# Antibody Fv variants against a Treponema dehydratase

The target was beta-hydroxyacyl-ACP dehydratase from Treponema.

Target sequence: MIIEHDELSTLVPHSGKMFIIDRISDADAKAWKIESQTKITRDFMFYDEKLDAAPNYACFEIIAQTISALTGLYARENGLPPNMGFILSVSNLHFEFDSIKEGQIVTAQAQREAAVDNVYSFTAELFLDGKPAGSGNLTVMEASE

Starting Fv, numbered sequentially along each chain: VH: QVQLQESGPGLVKPSETLSLTCTVSGFDFDFAHIHWVRQAPGKGLEWLGVINGDGATTYNTPFTSRLTISVDTSKNQFSLKLSSVTAADTAVYYCARTDKSRSFHWGQGTLVTVSS VL: EIVLTQSPDFQSVTPKEKVTITCRASQSVSKYLHWYQQKPDQSPKLLIKHASTLESGIPSRFSGSGSGTDFTLTINSLEAEDAATYYCQQLYDYPFTFGQGTKLEIK

A model of the two together, with the target as the first chain:
């Protein structure tokens, strides 16, 4: 399924953050899998005029928002309210690039590997211009009410 | 679903330019990559190059002087031109896109024979 | 560029036997290696993605293993329709190279 930016922002709780991903290009909330795509433009939040590019750490935010969209999609499909998540830990996160230039497309894939109570582990994979460019493991805690 | 269909002349004379098109349906240009691969009769597969929706390309090194891959977004068409062809360029030519599993979704291929 | 070397180049195999095909990369491609089956006059057909994941609709007698530089495709009980040429492809870095192919014949 494809979810464009305008609809995408409705899937997550309002946290004061601006959404930076352009769309969800595939998702399966039942299988806890999701893919997002973000095209880097000069309007991109993390675009650095001195670098003439976005720094690689912007991809951490891309991954985080991709996971948030998956949890939001799951909640909507199950008649649940959206809930905030917090990143508890990140391990083995690496990027094969220092920056992302204007016109480049970042694809982020995330899959939930485990869930214990309100704590979820995810694997994430990044692709830059159609080739693998990074990966990591993230542990996320869903906020209690 | 995405569908890809190659088309071309079938026969090209030596020293001339081989021109192919790949017509794509169900495709979102802004976020996709299209690859070209060829296979000479009885031989293996050879990756030629890739193009993104903005027209940016990466070519396999042996072809950088002869190969042009382009896109026409208004026609949902990708094109390949290979100049100065010889009998060694006789092959089945495929276009392909990368699917969500990061593997190729292939067209049917089109045979091009270079012969005088 | 990353060179993929398959072994063997050719193999003639009795039906019901186990077949093993190897693919060695000149440098690590992580898990980003795929296996294809190609029959005459057809485009390549995906069998195994990301080294070990069986593509939907492919018989369970096909399996893949490996990571980094050494990869294996296994056909556990060969069927007559498995006569084909098999290719590995790396999708780690451009150019997205292929192995030279392994032709399987049944008899």
């Amino acid at each position: 399924m494809i979810i464009e930016h305008d609809e995408l922002s409705t899937l997550v709780p309002h946290s004061g953050k601006m959404f930076i991903i352009d769309r969800i290009s595939d998702a399966d909330a039942k299988a806890w899998k999701i893919e997002s795509q973000t095209k880097i433009t000069r309007d991109f939040m993390f675009y650095d005029e001195k670098l003439d590019a976005a720094p690689n750490y912007a991809c951490f935010e891309i991954i985080a928002q991709t996971i948030s969209a998956l949890t939001g999609l799951y909640a909507r499909e199950n008649g649940l309210p959206p809930n905030m998540g917090f990143i508890l830990s990140v391990s083995n996160l690496h990027f094969e690039f220092d920056s992302i230039k204007e016109g480049q497309i970042v694809t982020a894939q995330a899959q939930r590997e485990a869930a214990v109570d309100n704590v979820y582990s995810f694997t994430a994979e990044l692709f830059l211009d159609g080739k693998p460019a990074g990966s990591g493991n993230l542990t996320v805690m869903e906020a209690s009410e | 679903q995405v569908q890809l269909q190659e088309s071309g002349p079938g026969l090209v004379k030596p020293s001339e330019t081989l021109s192919l098109t790949c017509t794509v349906s169900g495709f979102d240009f802004d976020f996709a990559h299209i690859h070209w691969v060829r296979q000479a009769p009885g031989k293996g597969l050879e990756w030629l190059g890739v193009i993104n929706g903005d027209g940016a390309t990466t070519y396999n090194t042996p072809f950088t002087s002869r190969l042009t891959i382009s896109v026409d977004t208004s026609k949902n068409q990708f094109s390949l031109k290979l100049s100065s062809v010889t009998a060694a360029d006789t092959a089945v030519y495929y276009c392909a896109r990368t699917d969500k599993s990061r593997s190729f979704h292939w067209g049917q291929g089109t045979l091009v024979t270079v012969s005088s | 560029e990353i060179v993929l070397t398959q072994s063997p180049d050719f193999q003639s195999v009795t039906p019901k036997e186990k077949v093993t095909i190897t693919c060695r990369a000149s440098q690590s491609v992580s898990k980003y290696l795929h296996w294809y089956q190609q029959k005459p006059d057809q485009s390549p057909k995906l069998l195994i993605k990301h080294a070990s994941t069986l593509e939907s609709g492919i018989p369970s007698r096909f399996s893949g293993s490996g990571s980094g530089t050494d990869f294996t495709l296994t056909i556990n009980s060969l069927e007559a329709e498995d006569a084909a040429t098999y290719y590995c492809q790396q999708l780690y870095d451009y150019p997205f190279t292929f192995g030279q192919g392994t032709k399987l014949e049944i008899k």

All structures and binding changes were computed by a model that assessed each variant's interface, and none was measured.

Candidate 1. The mutation was K to I at light-chain position 31, where lysine formed a salt bridge with target E125. The bottom line was far poorer predicted binding than for the starting design, which remained the incumbent. No reliable pose emerged, probably because isoleucine left the target's carboxylate without a positive partner.

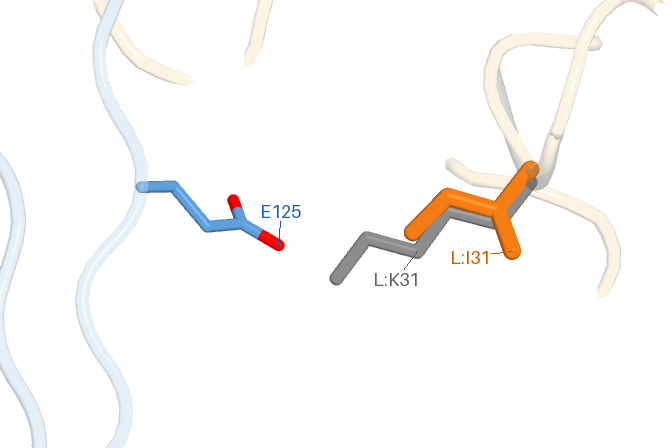
K to I at light-chain position 31, overlaid on the earlier pose near target E125, with the old side chain gray, the new one orange and the target blue. Each close-up shows one of several predicted models, with close polar atoms joined by dashes; only those that persist from model to model count as bonds in the text.

Candidate 2. F to T at heavy-chain position 31 replaced a ring that rested against target D22, R23, Q37 and I105. Predicted binding trailed far behind the incumbent's. The model could not place this antibody with confidence, suggesting that threonine was too small and polar to cover the patch.

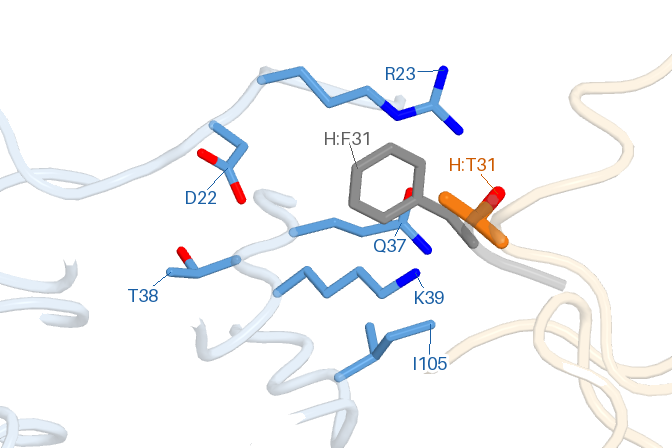
F to T at heavy-chain position 31, overlaid on the earlier pose near target D22, R23, Q37 and I105.

Candidate 3. This combined D to L at heavy-chain position 30, R to K at heavy-chain position 102 and Y to W at light-chain position 32. The aspartate had grazed target K39 and I105, the arginine had paired with target E35 and lain against T107 and F127, and the tyrosine had covered target F127 and P132. Against the incumbent, the combination was predicted to be much weaker. Its placement was uncertain, and the loss could not be assigned to any one mutation.

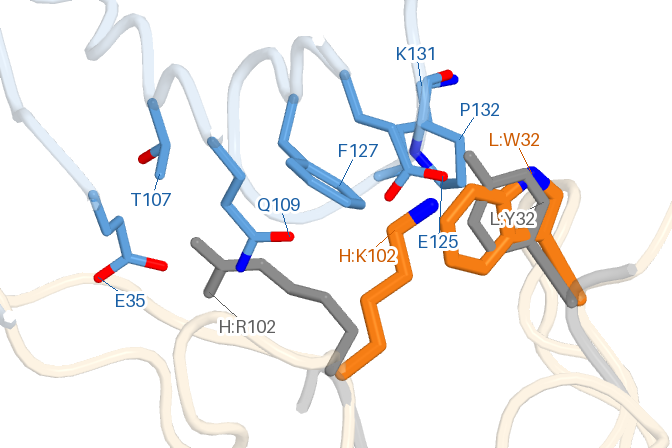
R to K at heavy-chain position 102 and Y to W at light-chain position 32, overlaid on the earlier pose near target E35, F127 and P132.

Candidate 4. F to H at heavy-chain position 31 changed the ring lying on target D22, R23, Q37 and I105. Modelled binding deteriorated sharply. No dependable pose remained, perhaps because histidine, although aromatic, is smaller and more polar than phenylalanine.

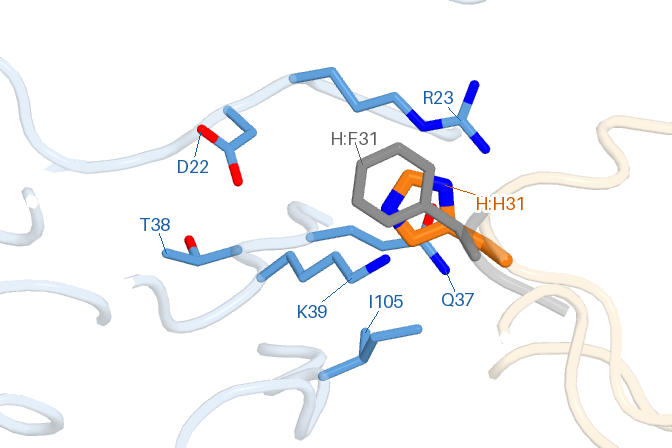
F to H at heavy-chain position 31, overlaid on the earlier pose near target D22, R23, Q37 and I105.

Candidate 5. Y to I at light-chain position 32 replaced the side chain covering target F127 and P132. The result was much poorer predicted binding. The model settled on no clear arrangement, plausibly because a branched side chain cannot offer the flat face that suits phenylalanine and proline rings.

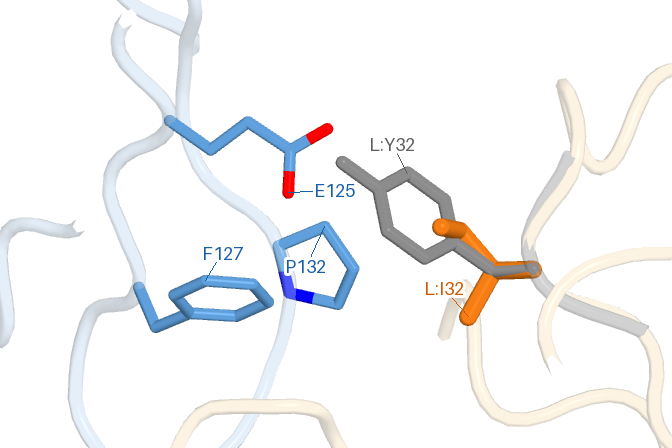
Y to I at light-chain position 32, overlaid on the earlier pose near target E125, F127 and P132.

Candidate 6. D to M at heavy-chain position 28 replaced an aspartate that lay against target R23 in a salt bridge, but also sat near the like charge of target E4. Computed binding fell far short of the incumbent's. The new contacts were unresolved, but losing the salt bridge may have outweighed any relief from repulsion.

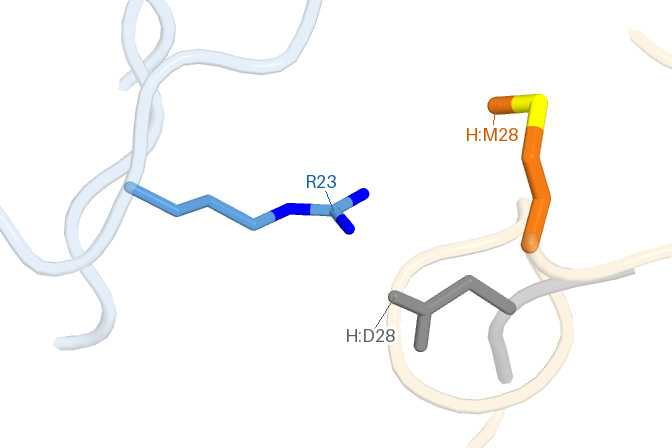
D to M at heavy-chain position 28, overlaid on the earlier pose near target R23.

Candidate 7. D to N at light-chain position 93 changed the salt-bridge partner of target K131. Compared with the incumbent, predicted binding was far weaker. There was no trustworthy pose, and because asparagine is about the size of aspartate, the missing charge was the likely cause.

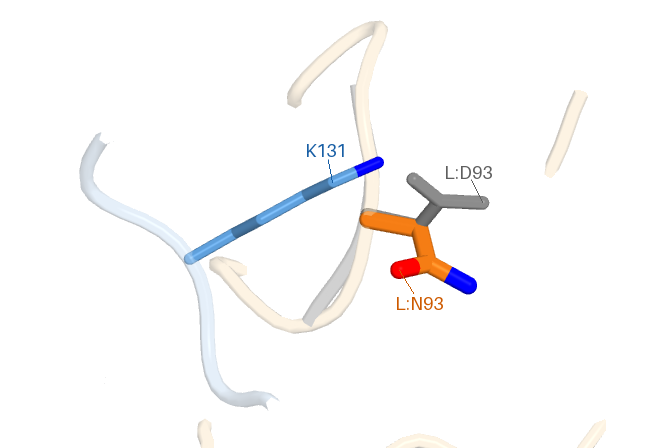
D to N at light-chain position 93, overlaid on the earlier pose near target K131.

Candidate 8. D to W at light-chain position 93 exchanged the same partner of target K131 for an aromatic residue. Binding deteriorated greatly in the prediction. The complex was poorly defined, and tryptophan's broad ring apparently could not substitute for a compact carboxylate.

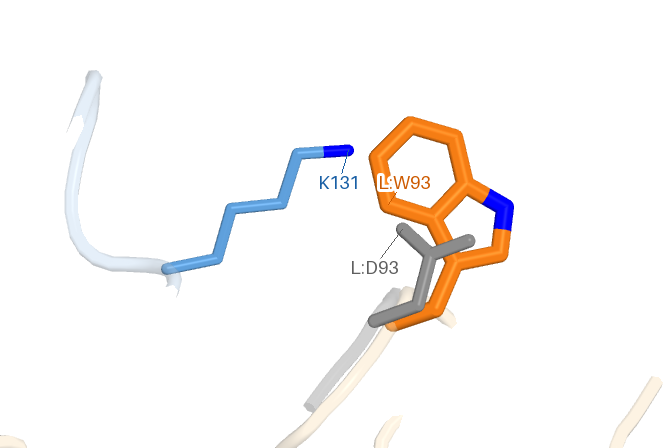
D to W at light-chain position 93, overlaid on the earlier pose near target K131.

Candidate 9. Three heavy-chain mutations came together: D to S at position 30, H to Y at position 33 and A to N at position 56. The aspartate had grazed target K39 and I105, the histidine had rested on target D129, and the alanine had made no lasting contact. The bottom line was improved predicted binding, and this candidate became the incumbent. Heavy-chain S30 made a backbone hydrogen bond with target K39, while heavy-chain N56 brushed target G103. Heavy-chain Y33 lay against target D129 and G130 and hydrogen-bonded to the latter's backbone. Any of these changes might have helped, but none was tested alone.

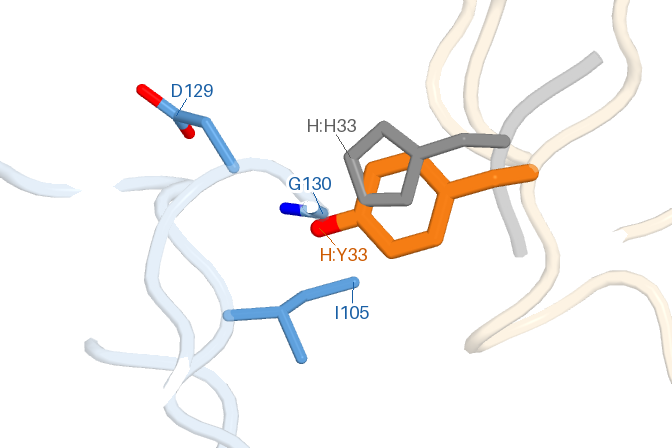
H to Y at heavy-chain position 33, with target I105, D129 and G130.

Candidate 10. D to E at light-chain position 93 lengthened the acidic side chain paired with target K131. Predicted binding trailed the new incumbent's by a wide margin. No convincing pose formed even though the charge was kept, suggesting that the salt bridge also depended on aspartate's shorter reach.

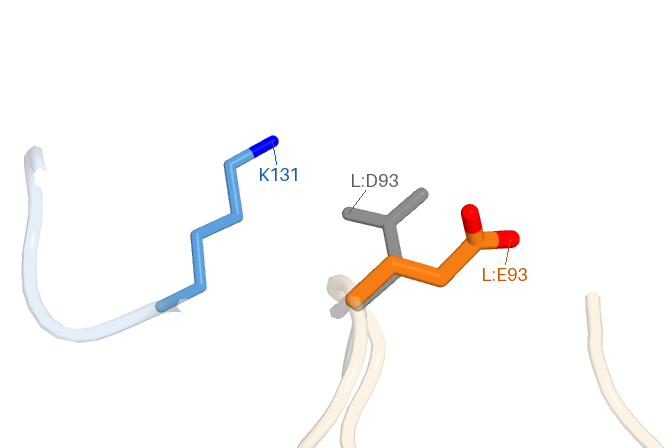
D to E at light-chain position 93, with target K131.

Candidate 11. F to Y at heavy-chain position 31 added a hydroxyl to a residue that touched target D22, R23, Q37 and I105 and made a backbone hydrogen bond with Q37. Predicted binding was about equivalent to that of the incumbent, which was retained. Tyrosine preserved those contacts and added a hydrogen bond to target D22. The shared ring probably did most of the work, since a new hydrogen bond often only repays the cost of displacing water.

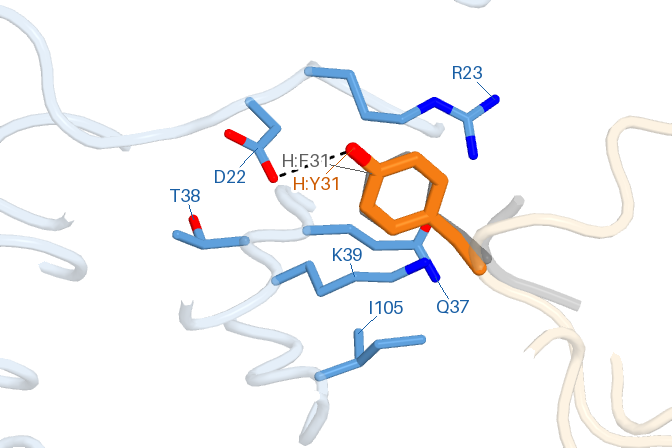
F to Y at heavy-chain position 31, with target D22, R23, Q37 and I105.

Candidate 12. This combined D to A at heavy-chain position 28, S to D at heavy-chain position 30 and Y to E at light-chain position 92. The old residues had supplied, respectively, a salt bridge to target R23, a backbone hydrogen bond to target K39 and packing against target P132. Modelled binding deteriorated severely, leaving no reliable pose. Losing the salt bridge would fit candidate 6, although either other mutation could have contributed.

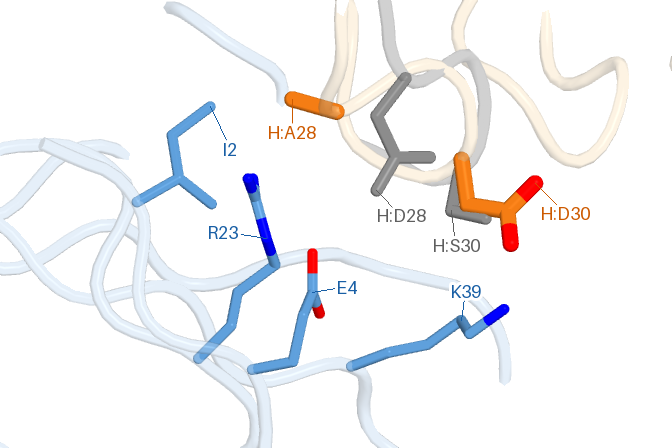
D to A at heavy-chain position 28 and S to D at heavy-chain position 30, with target E4, R23 and K39.

Candidate 13. Y to I at heavy-chain position 33 replaced the tyrosine that contacted target D129 and G130 and hydrogen-bonded to the G130 backbone. The result was greatly improved predicted binding, making this the incumbent. Isoleucine kept the packing without the hydrogen bond. Meanwhile, heavy-chain N52 gained contact with target I105 and hydrogen bonds to target D129 and the G103 backbone. The smaller side chain may have let this neighbour settle against the target.

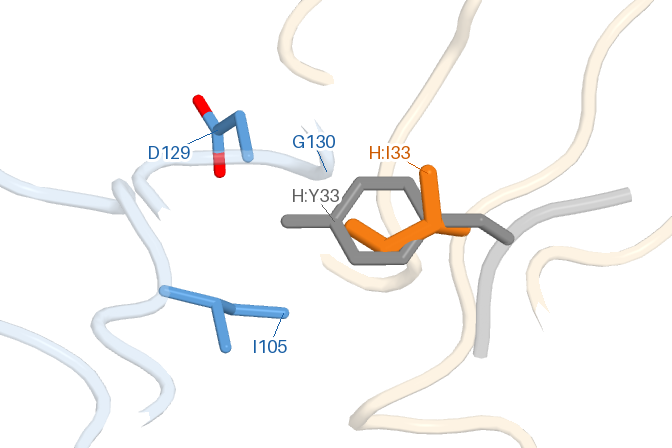
Y to I at heavy-chain position 33, with target I105, D129 and G130.

Candidate 14. Y to F at light-chain position 32 removed the hydroxyl from the ring on target F127 and P132. Predicted binding resembled the incumbent's, so tyrosine stayed. Phenylalanine kept both contacts, which, together with candidate 5, pointed to the ring as the important feature.

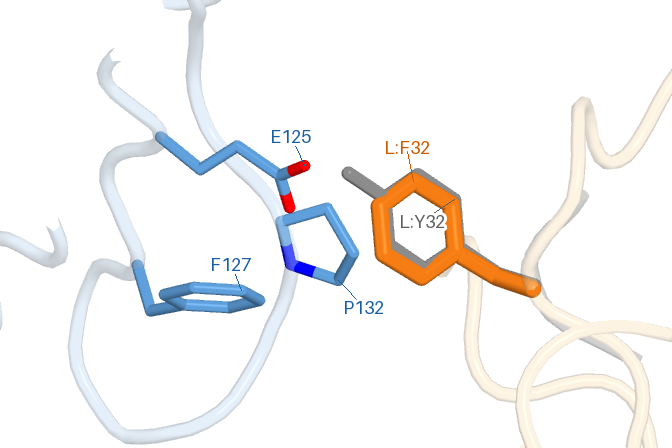
Y to F at light-chain position 32, with target E125, F127 and P132.

Candidate 15. T to E at heavy-chain position 98 changed a residue with no consistent target contact. Against the incumbent, predicted binding was stronger, and the mutation was kept. Glutamate only brushed target G130, but heavy-chain S101 gained hydrogen bonds with target D26 and E35, and heavy-chain R102 gained one with the target G130 backbone. In exchange, heavy-chain I33 and D54 lost packing against target G130 and K39, respectively, and heavy-chain K100 lost a backbone hydrogen bond to target Q109. Glutamate's own contact did not explain the gain, which may have come from a shift in its loop.

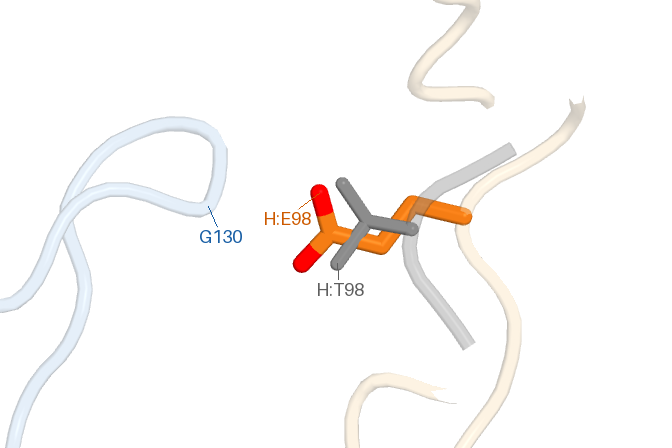
T to E at heavy-chain position 98, with target G130.

Candidate 15 was the best overall, with predicted binding far better than the starting design's and a confidently modelled interface. It carried four heavy-chain mutations: D to S at position 30, H to I at position 33, A to N at position 56 and T to E at position 98.

Final Fv: VH: QVQLQESGPGLVKPSETLSLTCTVSGFDFSFAIIHWVRQAPGKGLEWLGVINGDGNTTYNTPFTSRLTISVDTSKNQFSLKLSSVTAADTAVYYCAREDKSRSFHWGQGTLVTVSS VL: EIVLTQSPDFQSVTPKEKVTITCRASQSVSKYLHWYQQKPDQSPKLLIKHASTLESGIPSRFSGSGSGTDFTLTINSLEAEDAATYYCQQLYDYPFTFGQGTKLEIK

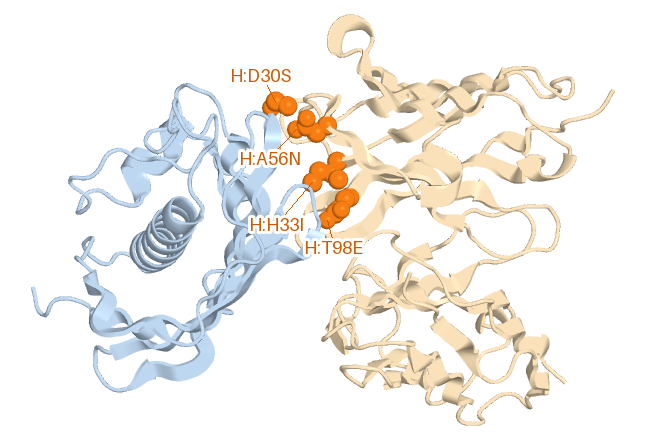
The final complex, with the target pale blue, the antibody pale orange and side chains that differ from the start as orange spheres.

Against this target, the predictions favored two aromatic anchors: heavy-chain position 31 on target D22, R23, Q37 and I105, and light-chain position 32 on target F127 and P132. Either F or Y served at each. They also favored two salt bridges, light-chain K31 with target E125 and light-chain D93 with target K131. Heavy-chain D28 appeared worth keeping, although it was not among the final contacts.

Near target G103, D129 and G130, the preference was for a compact, nonpolar isoleucine at heavy-chain position 33, with heavy-chain N52 supplying hydrogen bonds. Glutamate was favored at heavy-chain position 98, probably for its effect on its neighbours. Heavy-chain S30 and N56 were supported only as part of a group.

The predictions argued against putting smaller or nonaromatic residues at the anchors, neutralizing the salt bridges, or lengthening light-chain D93 even while keeping its charge.